# Designing a nanobody against a Lentisphaeria response regulator

The target is a response regulator from a Lentisphaeria bacterium, possibly a single domain of the full protein. Every structure and binding outcome here is a computed prediction, and none comes from an experiment.

Target sequence: MDVVIVDDALLIQMHLKSFFKNVMKYNVVATGNDGIAAVELYKDFKPDLLTLDLSMPNKNGTDALREILEFDPKARVIICSAITDANKITETLNMGACCYIKKPLIFSDPEYILQIKEDIAEALED

Starting nanobody sequence: QVQLVESGGGLVQAGGSLRLSCAASRSLRSFNSIGWYRQAPGKQRELVADIISSTFLNYADSVKGRFTIARDNAKNTAYLQMNSLKPEDTAVYYCNAIPRRGGGEQLWGQGTQVTVSS

A model of the two together, with the target as the first chain:
């Protein structure tokens, strides 16, 4: 499983990279820091999954999600965000995001890790 | 085929409480989200609350602090506890779910009427 991680916070990129590598045993093939990079990296790598922050410079995550899904309706995009607006959160799922992970990332909690791992695995099945 | 069945609606006085249930014909873990929307006459359907993935309870601002969403995975049922009800909460409440594999397609229940009298 190839993963692209897009988030403008380096610490979030590092935590997600460690999680996918060590917990999921997935291959992180690229990282990006804005919505333009999200679209370009998806097109270049066509990863099995892309994680996407919603609050990024240049092109916000919602616009990037839309463009990725227009390019590839089967794209598996996981939203990873600190946004608290309930309608915005649910809108990303209605648009076709396959999973949502709310920040902060509580990777110190084994139960949280197991829940996130199972959600991602189910989102990628079939 | 997946079915969602709401129950628990009714007539209640302002300040009262109701508990809605949404029974799913399939494991709740097969959904990216499960929750409720509502629609008052002449208004657009709006999100009330949902459970997103397995880790996040998501509430519309108009219901925060008054409504609580929960789920029981063993019974494949989601619950909406509605406290401190107001006349503006009067609406048809629809259970909604987004399957993990559905590409954003939504599943809807038939709706249950909630009427809050002043």
């Amino acid at each position: 499983m190839d993963v692209v991680i897009v988030d403008d916070a380096l610490l979030i990129q590092m935590h997600l990279k460690s999680f996918f590598k060590n917990v999921m045993k997935y291959n992180v093939v690229a990282t990006g820091n804005d919505g333009i990079a999200a679209v370009e990296l998806y097109k270049d790598f066509k990863p099995d999954l892309l994680t996407l922050d919603l609050s990024m410079p240049n092109k916000n995550g919602t616009d990037a999600l839309r463009e990725i899904l227009e390019f590839d309706p089967k794209a598996r995009v996981i939203i990873c965000s600190a946004i608290t607006d309930a309608n915005k959160i649910t809108e990303t799922l209605n648009m076709g995001a396959c999973c949502y992970i709310k920040k902060p990332l509580i990777f110190s909690d084994p139960e949280y890790i197991l829940q996130i791992k199972e959600d991602i695995a189910e989102a990628l099945e079939d | 085929q997946v079915q969602l069945v709401e129950s628990g609606g009714g007539l209640v006085q302002a300040g009262g409480s109701l508990r809605l249930s949404c029974a799913a014909s399939r494991s709740l873990r097969s959904f990216n989200s499960i929750g409720w929307y509502r629609q008052a006459p002449g208004k657009q359907r709006e999100l009330v609350a949902d459970i997103i993935s397995s880790t996040f309870l998501n509430y519309a601002d108009s219901v925060k602090g008054r409504f609580t969403i929960a789920r029981d995975n063993a019974k494949n049922t989601a619950y909406l506890q509605m406290n401190s009800l107001k006349p503006e909460d009067t609406a048809v409440y629809y259970c909604n779910a987004i399957p993990r594999r559905g590409g954003g397609e939504q599943l809807w229940g038939q709706g249950t009427q909630v009427t809050v009298s002043s």

Numbering is sequential along each chain and follows no antibody scheme. The target's site joins a largely nonpolar patch (Ile89, Leu93, Tyr100), bordered by Thr90 and Asn94, to an acidic stretch (Glu118, Asp119, Glu122, Glu125, Asp126). The binder meets it with its three variable loops, CDR1 to CDR3, and part of its framework. Each round modifies the reference, meaning the best design so far, and is compared with it.

## Round 1: Ser54 to Arg

Changing Ser54 to Arg in CDR2 leaves predicted binding about the same. Arginine keeps the backbone hydrogen bond to target Asp119 and trades serine's side-chain bond for salt bridges with target Glu118 and Glu122. Elsewhere, binder Gln106 loses its hydrogen bond to target Asn94, so gains and losses may cancel. The starting design remains the reference.

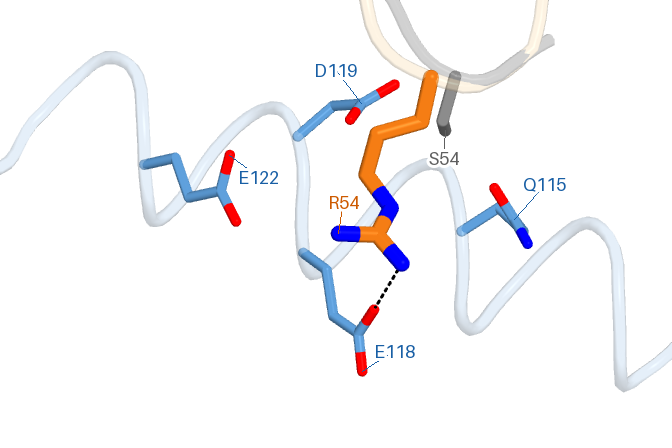
Ser54 to Arg near target Gln115, Glu118, Asp119 and Glu122, with the old side chain gray, the new one orange and target residues blue. In every panel, a dashed line is a polar contact in that particular model; some don't hold up in repeat predictions, and the text doesn't count them.

## Round 2: Gln106 to Asn

With Gln106 to Asn in CDR3, the design is predicted to bind better and becomes the reference. The shorter amide still hydrogen-bonds to target Asn94, and the backbone of binder Gly104 now does too. A closer fit of the loop may outweigh the losses, which include binder Arg100's salt bridge to target Glu122.

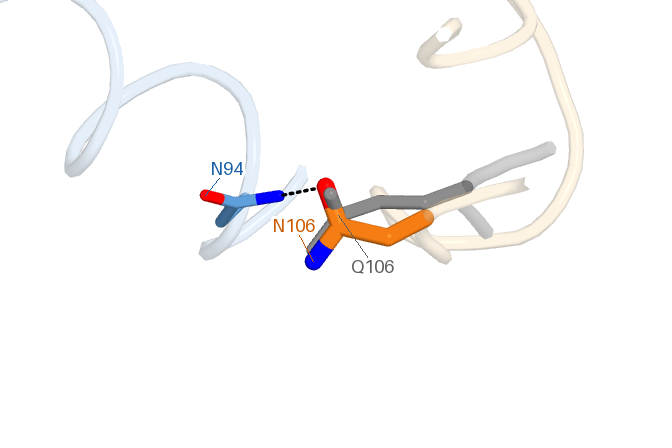
Gln106 to Asn beside target Asn94.

## Round 3: Gly103 to Pro

Gly103 to Pro in CDR3 is computed to be unfavorable and is dropped. Either residue only grazes the target near Met95, but with proline, binder Gly104 loses its bond to target Asn94 and binder Arg100 loses a salt bridge to target Asp119. Proline restricts the backbone, which may disturb its neighbors more than new hydrogen bonds from CDR2 can offset.

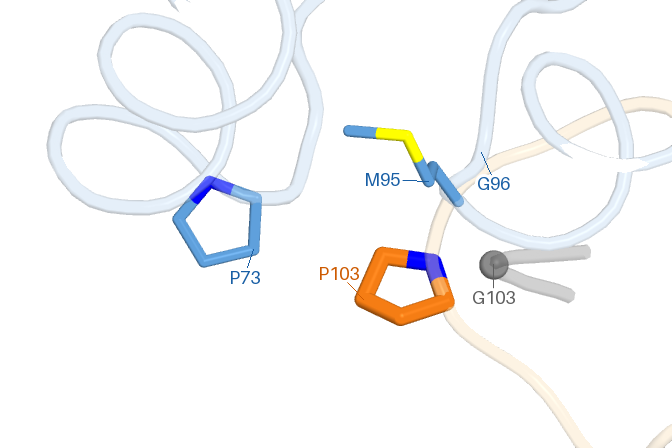
Gly103 to Pro near target Pro73, Met95 and Gly96.

## Round 4: Ser33 to Thr and Thr55 to Val

Combining Ser33 to Thr in CDR1 with Thr55 to Val in CDR2 gives a design predicted to bind worse. Binder position 33 makes little contact either way, while valine adds target Tyr112 to threonine's packing against target Gln115. However, the binder shifts, and its Asn32 exchanges hydrogen bonds to the backbone of target Ala97 and Cys98 for bonding to that of Tyr100. Neither substitution can be blamed alone, and neither is kept.

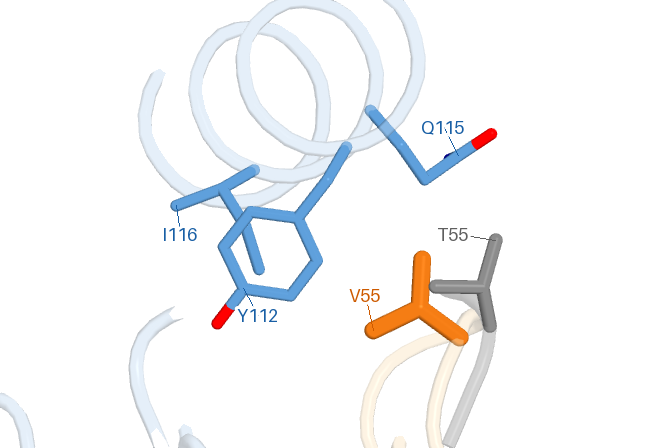
Thr55 to Val near target Tyr112, Gln115 and Ile116, with the old binder overlaid on the new pose.

## Round 5: Asn32 to Ala and Ser54 to Arg

Asn32 to Ala in CDR1 and Ser54 to Arg in CDR2 are together computed to be favorable, and both enter the reference. Alanine gives up hydrogen bonds to the target backbone but still rests against target Leu93. Arginine lies along target Gln115, Glu118 and Asp119, forming salt bridges with Asp119 and Glu122. Its charge suits this acidic helix, yet it brings no gain alone in round 1, so the benefit may depend on the other changes.

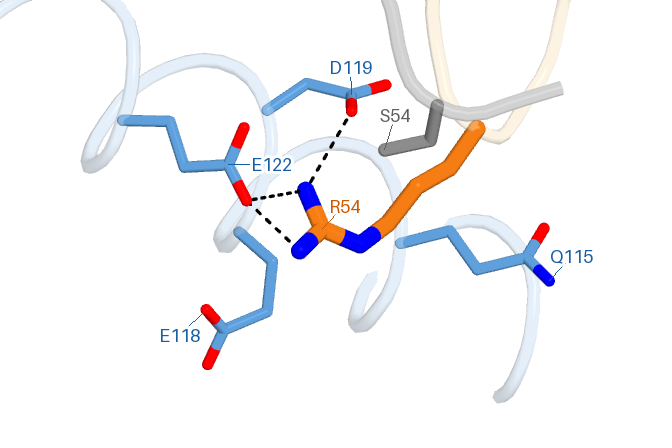
Ser54 to Arg beside target Gln115, Glu118, Asp119 and Glu122.

## Round 6: Ile52 to Leu and Asn106 to Gln

Predicted binding hardly moves with Ile52 to Leu in CDR2 and Asn106 to Gln in CDR3. Leucine keeps contact with target Ile89 but loses target Tyr100. Glutamine packs against target Asn94, which asparagine only brushes in this reference. These small changes may offset each other, and the reference stands.

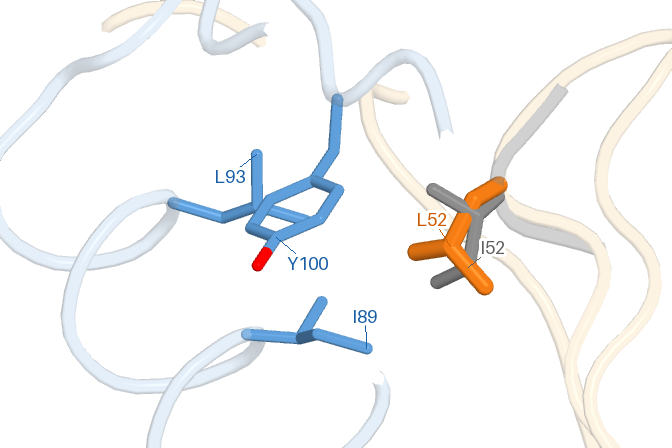
Ile52 to Leu near target Ile89, Leu93 and Tyr100.

## Round 7: Gly102 to Ser

Gly102 to Ser in CDR3 is computed to be roughly neutral and is not retained. Neither residue makes lasting contact with the target, so the added hydroxyl appears to have no partner there.

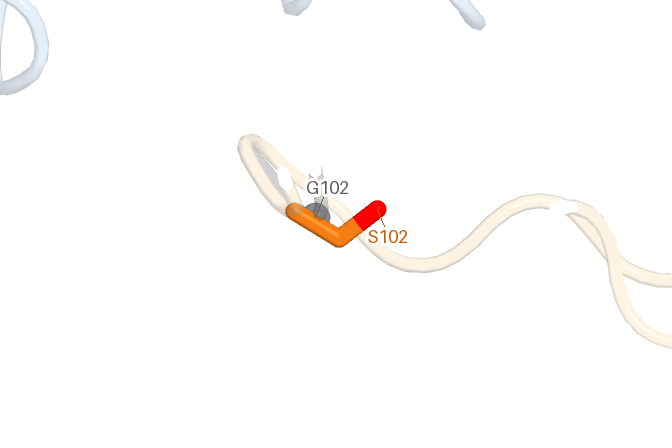
Gly102 to Ser, with no target residue near enough to draw.

## Round 8: Arg29 to Lys and Ile98 to Gln

The design carrying Arg29 to Lys in CDR1 and Ile98 to Gln in CDR3 is predicted to bind far worse and is discarded. Lysine keeps the positive charge but loses arginine's salt bridges to target Glu122 and Glu125. Glutamine gains a hydrogen bond to target Asn94, but loses contact with target Thr90 and brings a polar group near target Leu93. Either substitution, or both, could be responsible.

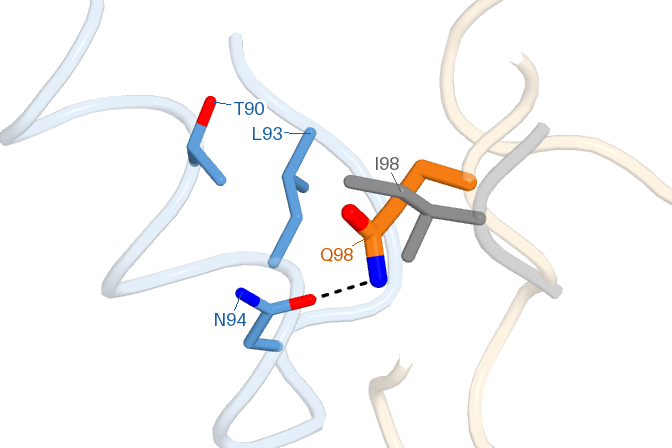
Ile98 to Gln near target Thr90, Leu93 and Asn94.

## Round 9: Ser53 to Gly

Ser53 to Gly in CDR2 is computed to be strongly unfavorable, so serine stays. Serine sits against target Asp119 and hydrogen-bonds to it, whereas glycine only skims target Leu93. The binder moves, and its neighboring Ile52 and Arg54 both lose packing. This small side chain probably helps hold the loop in place.

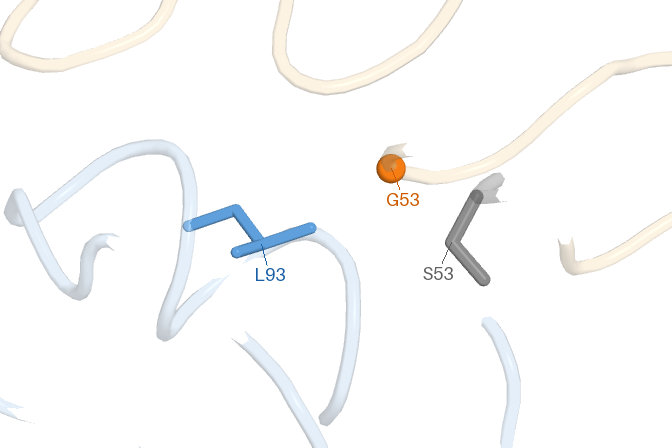
Ser53 to Gly near target Leu93, with the old binder overlaid on the new pose.

## Round 10: Phe56 to Lys

After Phe56 to Lys in CDR2, the nanobody is predicted to bind much worse. The aromatic ring fits against target Thr84, Ile89, Tyr100 and Lys102, while lysine makes only glancing contact with that last residue. Losing a broad nonpolar contact is the likely cost, perhaps worsened by bringing like charges together. The reference keeps phenylalanine.

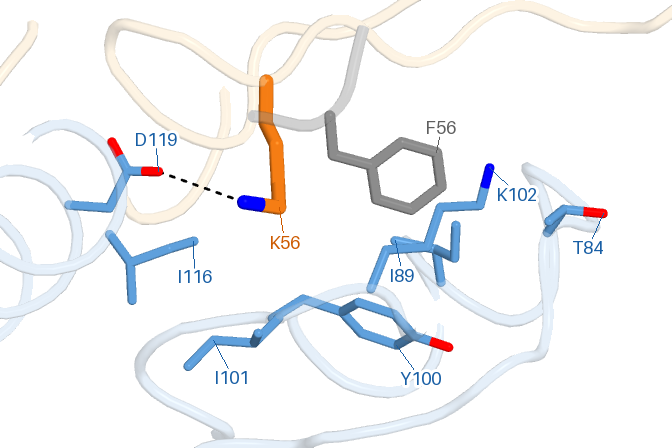
Phe56 to Lys among target residues including Thr84, Ile89, Tyr100 and Lys102.

## Round 11: Ile52 to Val and Gly103 to Ile

Ile52 to Val in CDR2, paired with Gly103 to Ile in CDR3, makes little difference to predicted binding. Valine, branched like isoleucine, preserves the packing against target Ile89 and Tyr100. Binder position 103 stays at the fringe, near target Asn94, despite its added bulk. Neither substitution is carried forward.

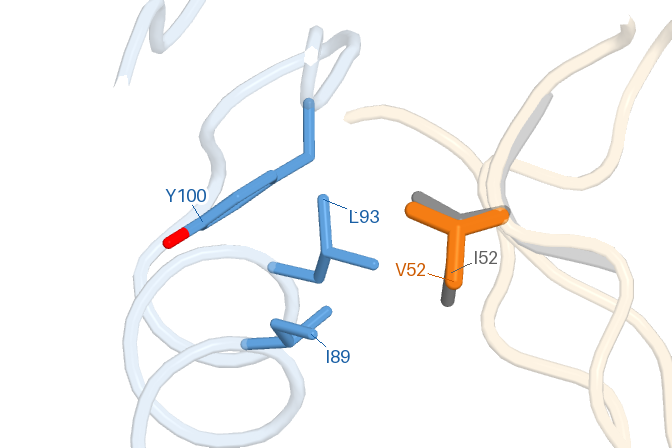
Ile52 to Val near target Ile89, Leu93 and Tyr100.

## Round 12: Ala32 to Arg and Ile52 to Leu

Together, Ala32 to Arg in CDR1 and Ile52 to Leu in CDR2 are computed to be highly unfavorable, and both are dropped. Arginine replaces alanine's packing against target Leu93 with hydrogen bonds to the backbone of target Leu93, Gly96 and Ala97. Leucine swaps target Tyr100 for Leu93, and binder Phe56 and Ile98 each lose some packing. Because leucine is tolerated in round 6, arginine's bulk is the likelier cause, though it is not tested alone.

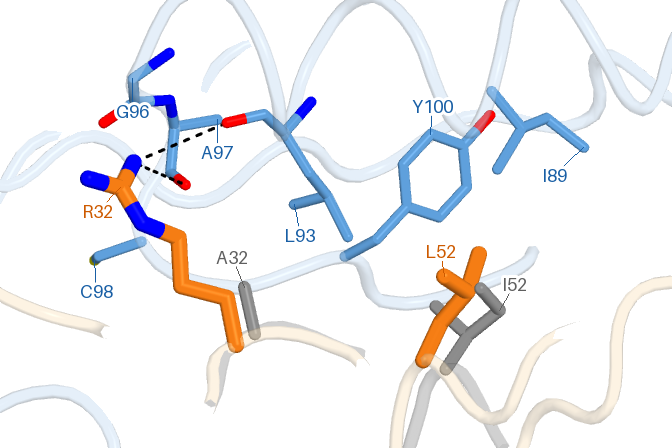
Ala32 to Arg and Ile52 to Leu near target Ile89, Leu93, Gly96, Ala97, Cys98 and Tyr100.

## Round 13: Ile98 to Pro

Ile98 to Pro in CDR3 yields a design predicted to bind far worse, leaving the reference unchanged. Isoleucine spans target Thr90, Leu93 and Asn94, but proline reaches only Thr90. The binder changes position, and its framework Arg71 loses a salt bridge to target Glu122. Reduced packing and a constrained backbone may both contribute.

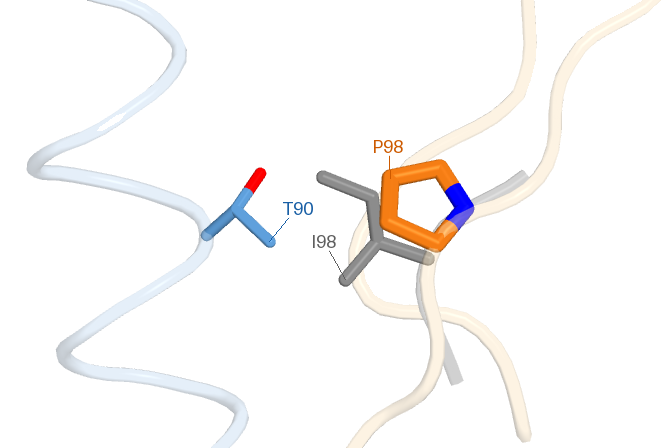
Ile98 to Pro beside target Thr90, with the old binder overlaid on the new pose.

## Round 14: Ala32 to Ser and Pro99 to Val

With Ala32 to Ser in CDR1 and Pro99 to Val in CDR3, the nanobody is predicted to bind better and becomes the reference. Serine rests against target Leu93 as alanine does, and neither residue at binder position 99 holds a target contact. Binder Arg100 moves its packing from target Glu122 to Cys98. Removing proline may let the loop settle, but the contacts do not clearly explain the gain or single out either substitution.

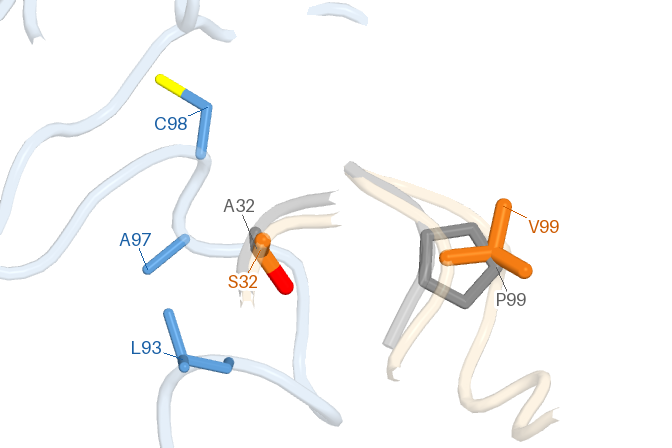
Ala32 to Ser and Pro99 to Val, with target Leu93, Ala97 and Cys98.

## Round 15: Gly103 to Asp

Gly103 to Asp in CDR3 is computed to be unfavorable and is not kept. Both residues merely brush target Asn94, though binder Arg54 loses its salt bridge to target Glu118. Added negative charge may suit this acidic target poorly, but the local contacts offer no explanation.

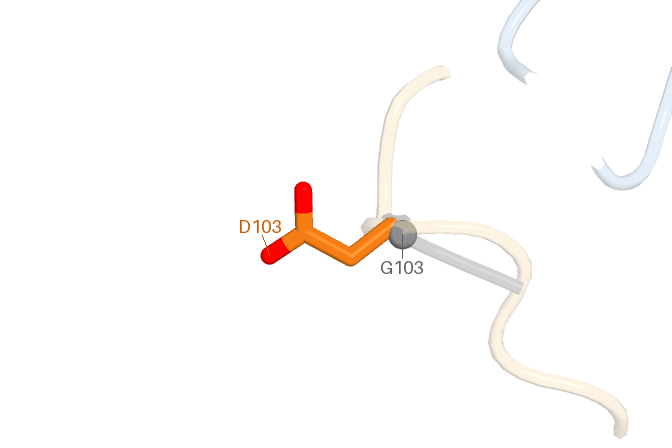
Gly103 to Asp, with no target residue near enough to draw.

## The final design

The best design comes from round 14 and is predicted to bind far better than the start, with a confidently modelled interface. Its net substitutions are Asn32 to Ser, Ser54 to Arg, Pro99 to Val and Gln106 to Asn.

Final sequence: QVQLVESGGGLVQAGGSLRLSCAASRSLRSFSSIGWYRQAPGKQRELVADIISRTFLNYADSVKGRFTIARDNAKNTAYLQMNSLKPEDTAVYYCNAIVRRGGGENLWGQGTQVTVSS

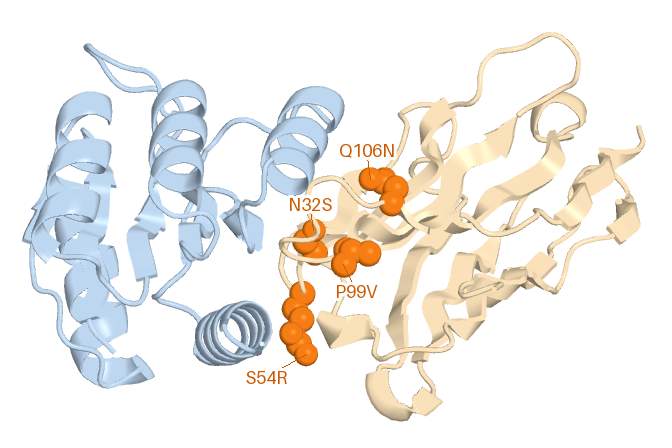
The final complex, with the target pale blue, the binder pale orange and side chains that differ from the start as orange spheres.

## What this target wants from a binder

The predictions favor hydrophobic side chains over the target's nonpolar patch. The binder's aromatic Phe56 and branched Ile52 cover target Ile89 and Tyr100, while its Ile98 lies against target Thr90, Leu93 and Asn94. Binder position 52 appears to accept valine too.

Along the acidic stretch, the favored design places binder arginines at 29, 54, 71, 100 and 101, with binder Ser53 hydrogen-bonded to target Asp119. The predictions also favor a small residue at binder position 32, beside target Leu93, and an amide at 106, beside target Asn94. Valine at binder position 99 is favored in combination with Ser32.

The models argue against removing the binder's Ser53 side chain, replacing its Phe56 with lysine, or putting proline at 98 and proline or aspartate at 103. Paired substitutions also cast doubt on lysine at 29, arginine at 32, glutamine at 98, and threonine at 33 with valine at 55. Extra hydrogen bonds are no guarantee of better predicted binding when existing packing and salt bridges are lost.